The target is UPF0235 protein AEB_P2312 from Sphingomonadales.

Target sequence: MARRRIPMPSAIEIRALADREGRLVLRATPNASADAILLPSQAGGLELLVRTTATAEGGKANEAILRLLAHALGQPVSSIQIVRGETGRTKVVRIGQPRG

Starting minibinder sequence: HRFSLGFSREELRREFEELFEEIDDPREAREVMRRLRGLLRRRARAEGVSGEEWREFERHMNEAFAEFMRRLRERAQ

Modelled complex:
């Protein structure tokens, strides 16, 4: 039987890439053919891959990336901030820590 | 109480329960578990977590997974 693919990584898999301060490194691909979040390969280290159909102009890609990440984590978009790389493809976002 | 990776024991158990509730296939569950362990190991190395601390964290992951696999078997009966 064909194996079902999880269409998006689970929240704990994404949180596994974050450091103790809740910072996550991601690599953005704007103008993609579809939205996607992909876990890094073993060679890709700890960078989450995020693709968006949004253009790179006017912060549109950033807004789309944050919304997509918020959906994947089950968190409000307001709880996620870009803290580095706002204009670059490699960004650092703060998503918080998995604790009570 | 809290592992160097930022999870409490209770948070780890809850996250595992949520992750695996949608998985009915034991082969898929093992594959997801292997992938998750690999990611957490890479993070642990990057954070400088000692081998002893990693083994303790891994033991709790294995316990949570074993509990899930036991429940999965019971549902199949």
């Amino acid at each position: 039987m064909a194996r079902r693919r999880i269409p998006m990584p689970s929240a704990i898999e994404i949180r596994a890439l974050a450091d103790r301060e809740g910072r996550l490194v991601l690599r953005a691909t704007p103008n993609a053919s579809a939205d996607a979040i992909l876990l890094p390969s073993q060679a890709g280290g700890l960078e989450l891959l995020v693709r968006t159909t949004a253009t790179a102009e006017g912060g549109k890609a950033n807004e789309a990336i944050l919304r997509l990440l918020a959906h994947a984590l089950g968190q409000p978009v307001s709880s996620i901030q870009i803290v580095r790389g706002e204009t670059g493809r490699t960004k650092v976002v703060r998503i918080g820590q998995p604790r009570g | 109480h809290r592992f160097s990776l930022g999870f409490s024991r209770e948070e780890l158990r809850r996250e595992f329960e949520e992750l695996f509730e949608e998985i009915d296939d034991p082969r898929e569950a093992r594959e997801v578990m292997r992938r998750l362990r690999g990611l957490l190991r890479r993070r642990a190395r990057a954070e400088g977590v000692s081998g002893e601390e990693w083994r303790e964290f891994e033991r709790h992951m294995n316990e949570a997974f074993a509990e899930f696999m036991r429940r999965l078997r019971e549902r199949a009966q």

All structures and effects on binding described here are computational predictions, not measurements.

The modeled complex suggests that E11Q, E15F, F16I and R42L together greatly loosen binding relative to the starting design. The mutant cannot be placed reliably on the target. In the starting binder, Arg42 hydrogen-bonds to the backbone of target Ser41 and Gly45, Glu15 forms a salt bridge with target Arg15, and Glu15 and Phe16 rest against target Ile12. Leucine and phenylalanine side chains cannot supply those polar bonds, which may explain the loss.

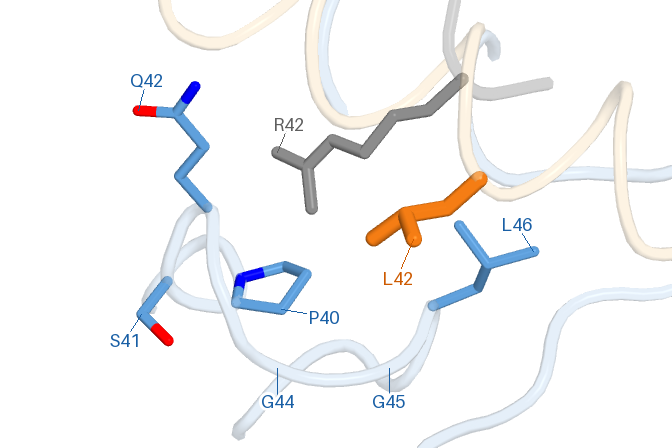
Binder change R42L near target Ser41, Gln42 and Gly45, with the old side chain gray, the new one orange and target residues blue. Only one of the repeated predictions is pictured each time, with dashes for its possible hydrogen bonds; the text follows the consensus of the predictions, so the two can differ.

Combining S4A, E15Q, L36F and E47D appears to boost predicted binding. Binder Phe36 covers target Ile12 and Glu13, as leucine did, while Gln15 keeps the Ile12 contact without the salt bridge. Binder Asp47 gives up a salt bridge to target Arg20 but retains a backbone hydrogen bond, and it no longer lies against target Asp19, possibly easing repulsion between the acids. All four changes are carried forward.

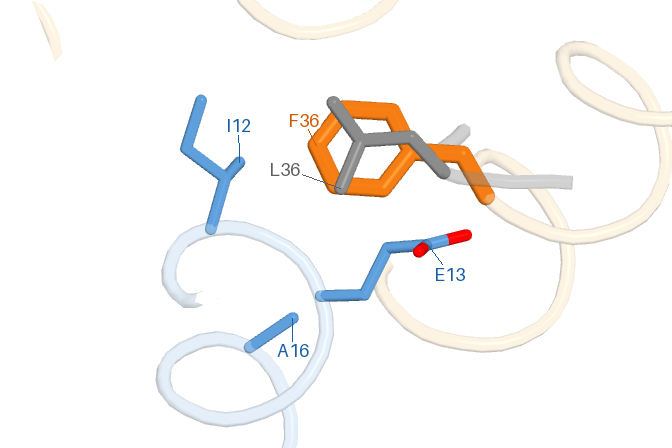
Binder change L36F beside target Ile12, Glu13 and Ala16.

Against this new best design, R43Q seems to diminish predicted affinity sharply, leaving no dependable binding mode. Binder Arg43 lies along target Ala16 to Asp19 and Leu46, and hydrogen-bonds to the backbone of Leu17 and Ala18. Glutamine is shorter and uncharged, and probably cannot reach the same backbone groups.

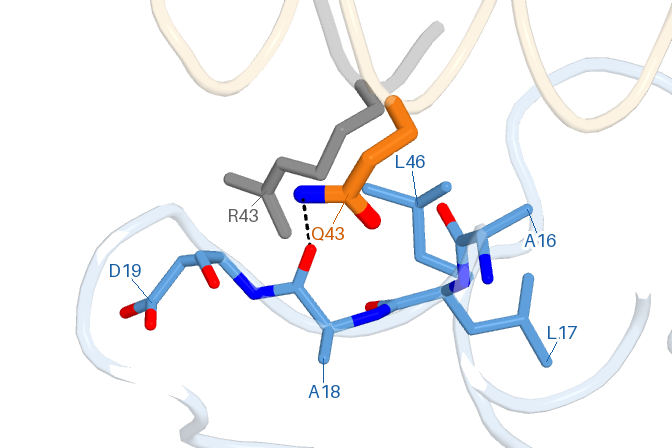
Binder change R43Q with target Leu17, Ala18, Asp19 and Leu46.

As for L40F, the binder ends up binding much worse in the model. Binder Phe40 keeps leucine's contact with target Ala16 and also reaches Ile12, but binder Leu19, Leu39 and Arg42 lose contact with target Glu13, Pro40 and Gly45, respectively. A second aromatic ring one helical turn from binder Phe36 may crowd this patch and disturb the surrounding fit.

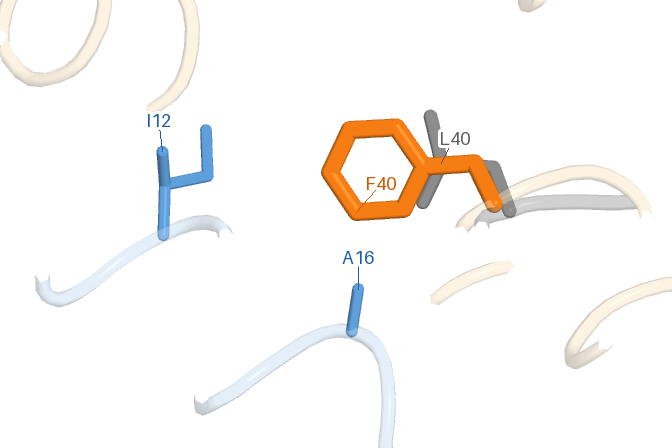
Binder change L40F beside target Ile12 and Ala16.

Modeling suggests that R35Y, F36R, R42S and R43W loosen binding drastically, and no reliable complex emerges. The changes remove the salt bridge from binder Arg35 to target Glu13 and both arginines that bond to the target backbone. They also put a charge where binder Phe36 met the nonpolar target Ile12. Any of these could contribute.

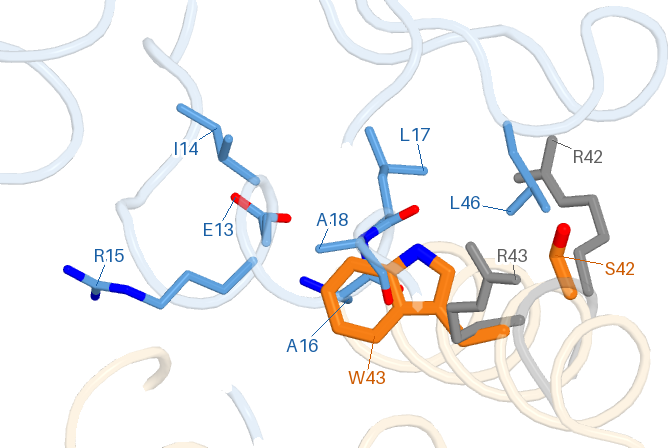
Binder changes R43W and R42S near target Ala16, Leu17, Ala18 and Leu46, with the mutant laid onto the earlier design's pose.

The mutant carrying L19F, E22G, I23V and D47L appears to compromise predicted binding severely. Its position on the target is uncertain. Beforehand, binder Leu19 touches target Glu13 and binder Asp47 engages target Arg20, whereas Glu22 and Ile23 make no lasting contact. Losing an acid beside that arginine, or weakening the first helix with glycine, could be responsible.

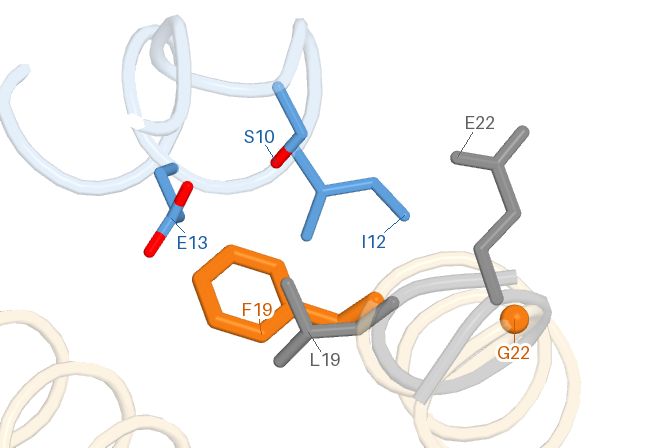
Binder changes L19F and E22G near target Ser10, Ile12 and Glu13, with the mutant laid onto the earlier design's pose.

The reversion D47E seems to diminish computed affinity. Binder Asp47 lies against target Arg20 and shares a backbone hydrogen bond with it, but Glu47 only grazes it. Contacts from binder Leu39 to target Pro40 and from binder Arg43 to target Ala18 also disappear. Since the charge is unchanged, the shorter side chain probably fits better in this design.

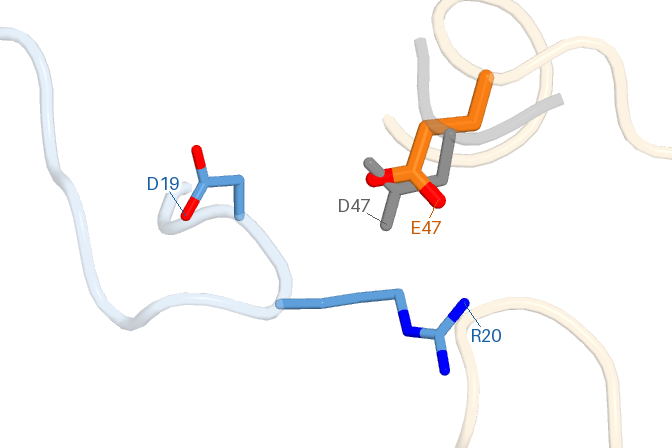
Binder change D47E with target Asp19 and Arg20.

With F36L, L40F, A46V and E56R, the binder is predicted to end up binding better, and this mutant becomes the best design so far. Binder Leu36 still covers target Ile12 and Glu13, Phe40 spans target Ile12 and Ala16, and Phe16 comes back into contact with Ile12. Binder Val46 settles against target Leu46, which alanine hardly reached, while position 56 stays off the interface. L40F was unfavorable alongside Phe36, so the patch may have room for only one ring, although the accompanying changes prevent a firm assignment.

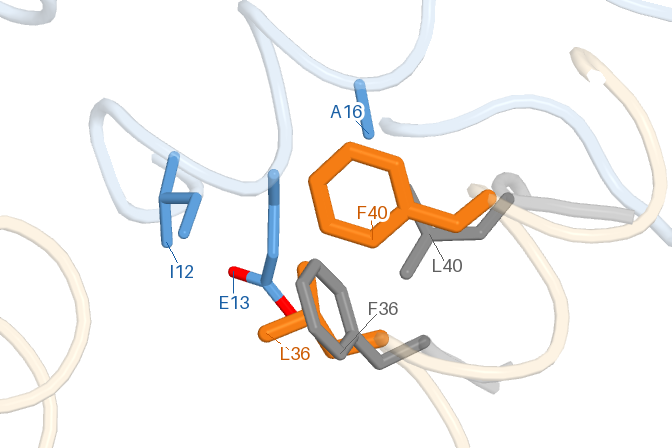
Binder changes F36L and L40F beside target Ile12, Glu13 and Ala16.

The modeled complex suggests that R43Q, made in this new background, greatly loosens binding. Binder Gln43 still touches target Ala18 and Leu46 but lacks arginine's hydrogen bonds to the Leu17 and Ala18 backbone and its contact with Asp19. Contacts gained between binder Asp47 and target Arg20 do not compensate. Arginine's reach and hydrogen bonding therefore seem to matter more than simply occupying the site.

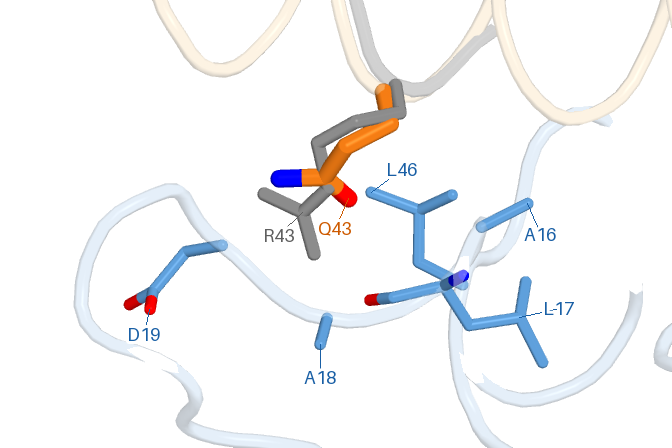
Binder change R43Q near target Ala16 to Asp19 and Leu46.

In the calculations, G6I appears to compromise binding. Gly6, in the binder's N-terminal loop, only brushes target Arg20, whereas Ile6 lies against target Arg15, Arg20 and Gln97. The added contacts do not explain the result; the loop may need glycine's flexibility, or these polar neighbors may suit isoleucine poorly.

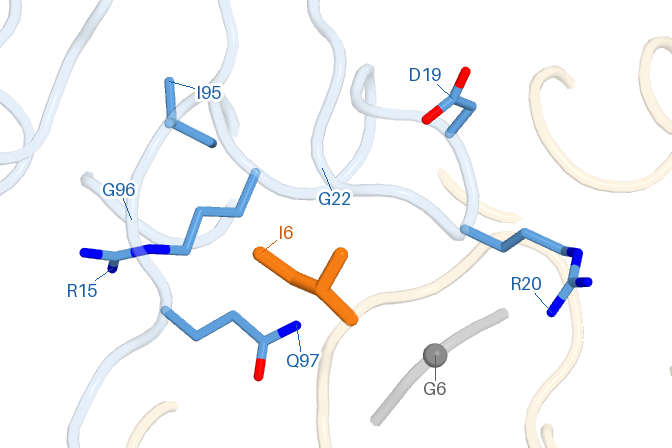
Binder change G6I among target Arg15, Arg20 and Gln97.

R35V seems to lower the expected affinity. The salt bridge from binder Arg35 to target Glu13 is lost, and the binder docks differently, with Val35 against target Arg23, Leu24 and Val25. The charge pair plausibly helps to hold the second helix in place on the target.

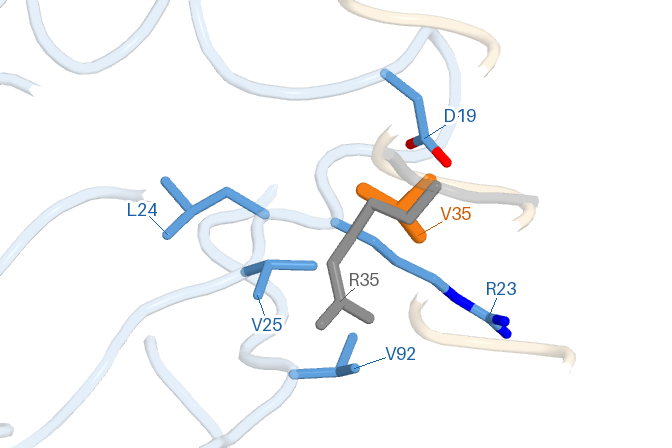
Binder change R35V near target Arg23, Leu24 and Val25, with the old binder laid onto the new pose.

As for E11M, R14Y, L39F and V46A, predicted binding ends up far worse, with no trustworthy docking. In the best design so far, binder Glu11 touches target Pro98, binder Leu39 meets target Glu13 and Leu39, and binder Val46 meets target Leu46. Disturbing these contacts may outweigh any benefit of removing binder Arg14 from beside the like-charged target Arg99.

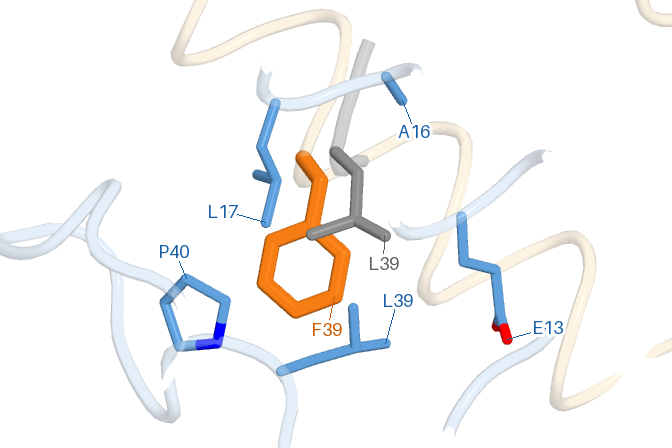
Binder change L39F with target Glu13, Leu39 and Pro40.

The model indicates that L5F, L19F, E21R and R42Q loosen binding substantially. Binder Phe5 and Arg21 make no stable target contact, while Phe19 extends leucine's contact with target Ile12 to Ser10 and Glu13. Binder Gln42 bonds to the backbone of target Gly44 in place of arginine's bonds to Ser41 and Gly45. A weaker hold on this target loop is a reasonable explanation, though R42Q is not tested alone.

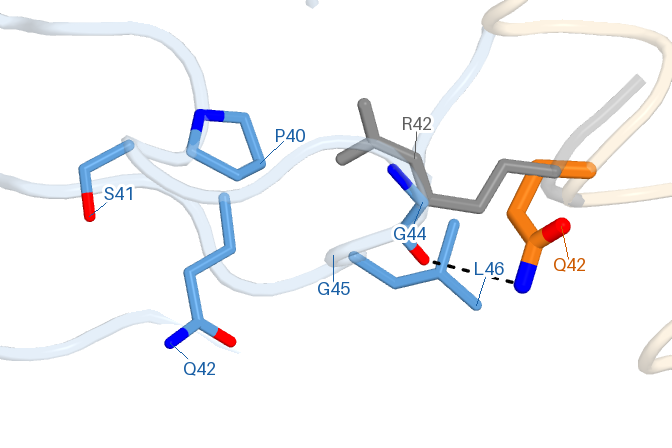
Binder change R42Q beside target Ser41, Gly44, Gly45 and Leu46.

F20G appears to boost computed binding and is carried forward. Neither phenylalanine nor glycine at binder position 20 has a persistent target contact, so the effect is presumably indirect. Binder Glu28 gains a salt bridge with target Arg4, and binder Val32 reaches target Glu13. Meanwhile, binder Leu19 and Phe40 leave target Ile12, and binder Arg43 no longer presses against target Ala18 but keeps its hydrogen bonds. Removing the ring may let the helices settle differently, even though glycine usually destabilizes a helix.

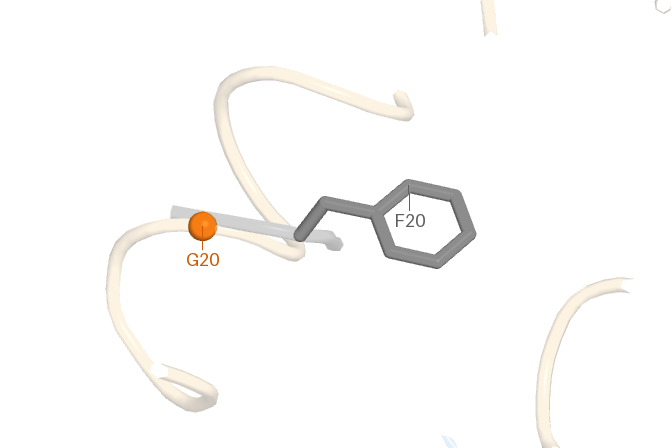
Binder change F20G, with the old binder laid onto the new pose and no target residue close enough to draw.

A4E seems to leave predicted affinity essentially intact, and it is not kept. Both alanine and glutamate at binder position 4 make a backbone hydrogen bond to target Arg20, an interaction that needs no particular side chain. Elsewhere, binder Arg43 regains its packing against target Ala18, while binder Glu28 loses its salt bridge to target Arg4.

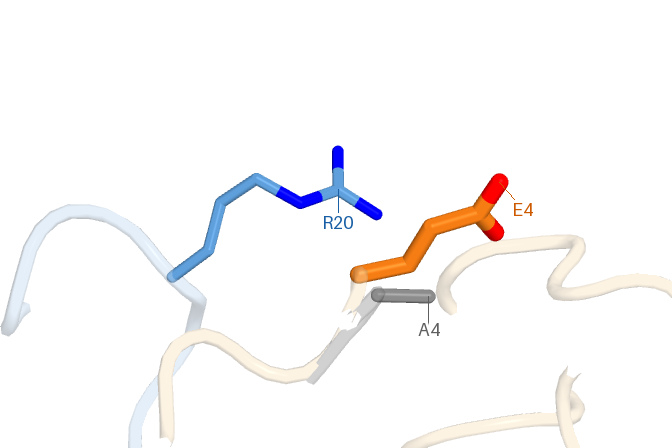
Binder change A4E beside target Arg20.

With L5E, E10D, R42E and R43E, the binder is expected to end up binding far worse, and it finds no convincing position on the target. Binder Leu5 and Glu10 have little or no target contact beforehand, so the two charge reversals are the likelier cause. Glutamate side chains cannot donate arginine's hydrogen bonds to backbone carbonyls, and binder Glu43 could be repelled by target Asp19.

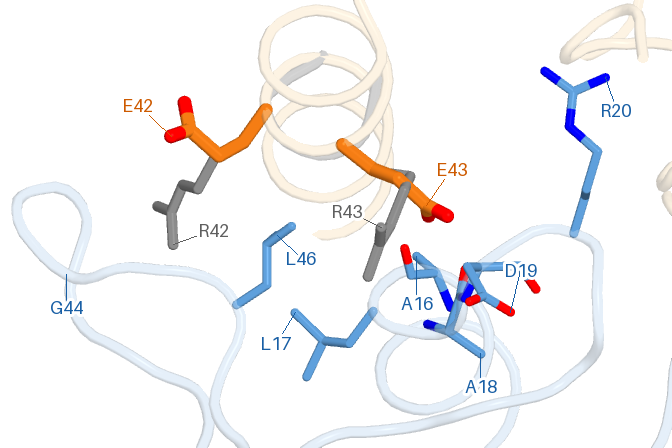
Binder changes R43E and R42E near target Leu17, Ala18, Asp19 and Gly44, with the mutant laid onto the earlier design's pose.

The best design overall is the F20G mutant, which is predicted to bind far better than the start and has a confidently modeled interface. It carries S4A, E15Q, F20G, L40F, A46V, E47D and E56R, with position 36 back at leucine.

Final sequence: HRFALGFSREELRRQFEELGEEIDDPREAREVMRRLRGLFRRRARVDGVSGEEWRRFERHMNEAFAEFMRRLRERAQ

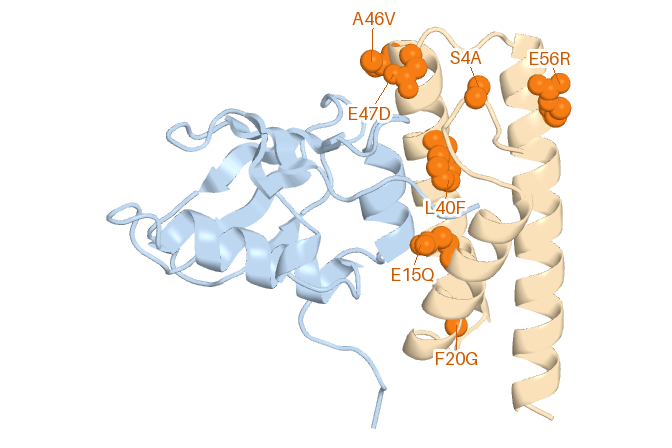
The whole final complex, with the target pale blue, the binder pale orange and side chains that differ from the start as orange spheres.

The predictions favor a binder whose second helix presents three arginines. Arg43, the best supported, bonds to the backbone of target Leu17 and Ala18, and Arg35 pairs with target Glu13. Arg42 holds the backbone of target Ser41, Gly44 and Gly45, although it is only ever replaced alongside other changes. Around these, the favored side chains are nonpolar: binder Phe16 and Leu36 on target Ile12, binder Leu39 on target Leu39, binder Phe40 on target Ala16 and binder Val46 on target Leu46. In the backgrounds tested, the models also prefer aspartate to glutamate at binder position 47, though it is not among the final contacts, and glycine to the larger residues tried at positions 6 and 20. They argue against replacing the three arginines, placing phenylalanine at both 36 and 40, or adding bulk merely because it touches more of the target.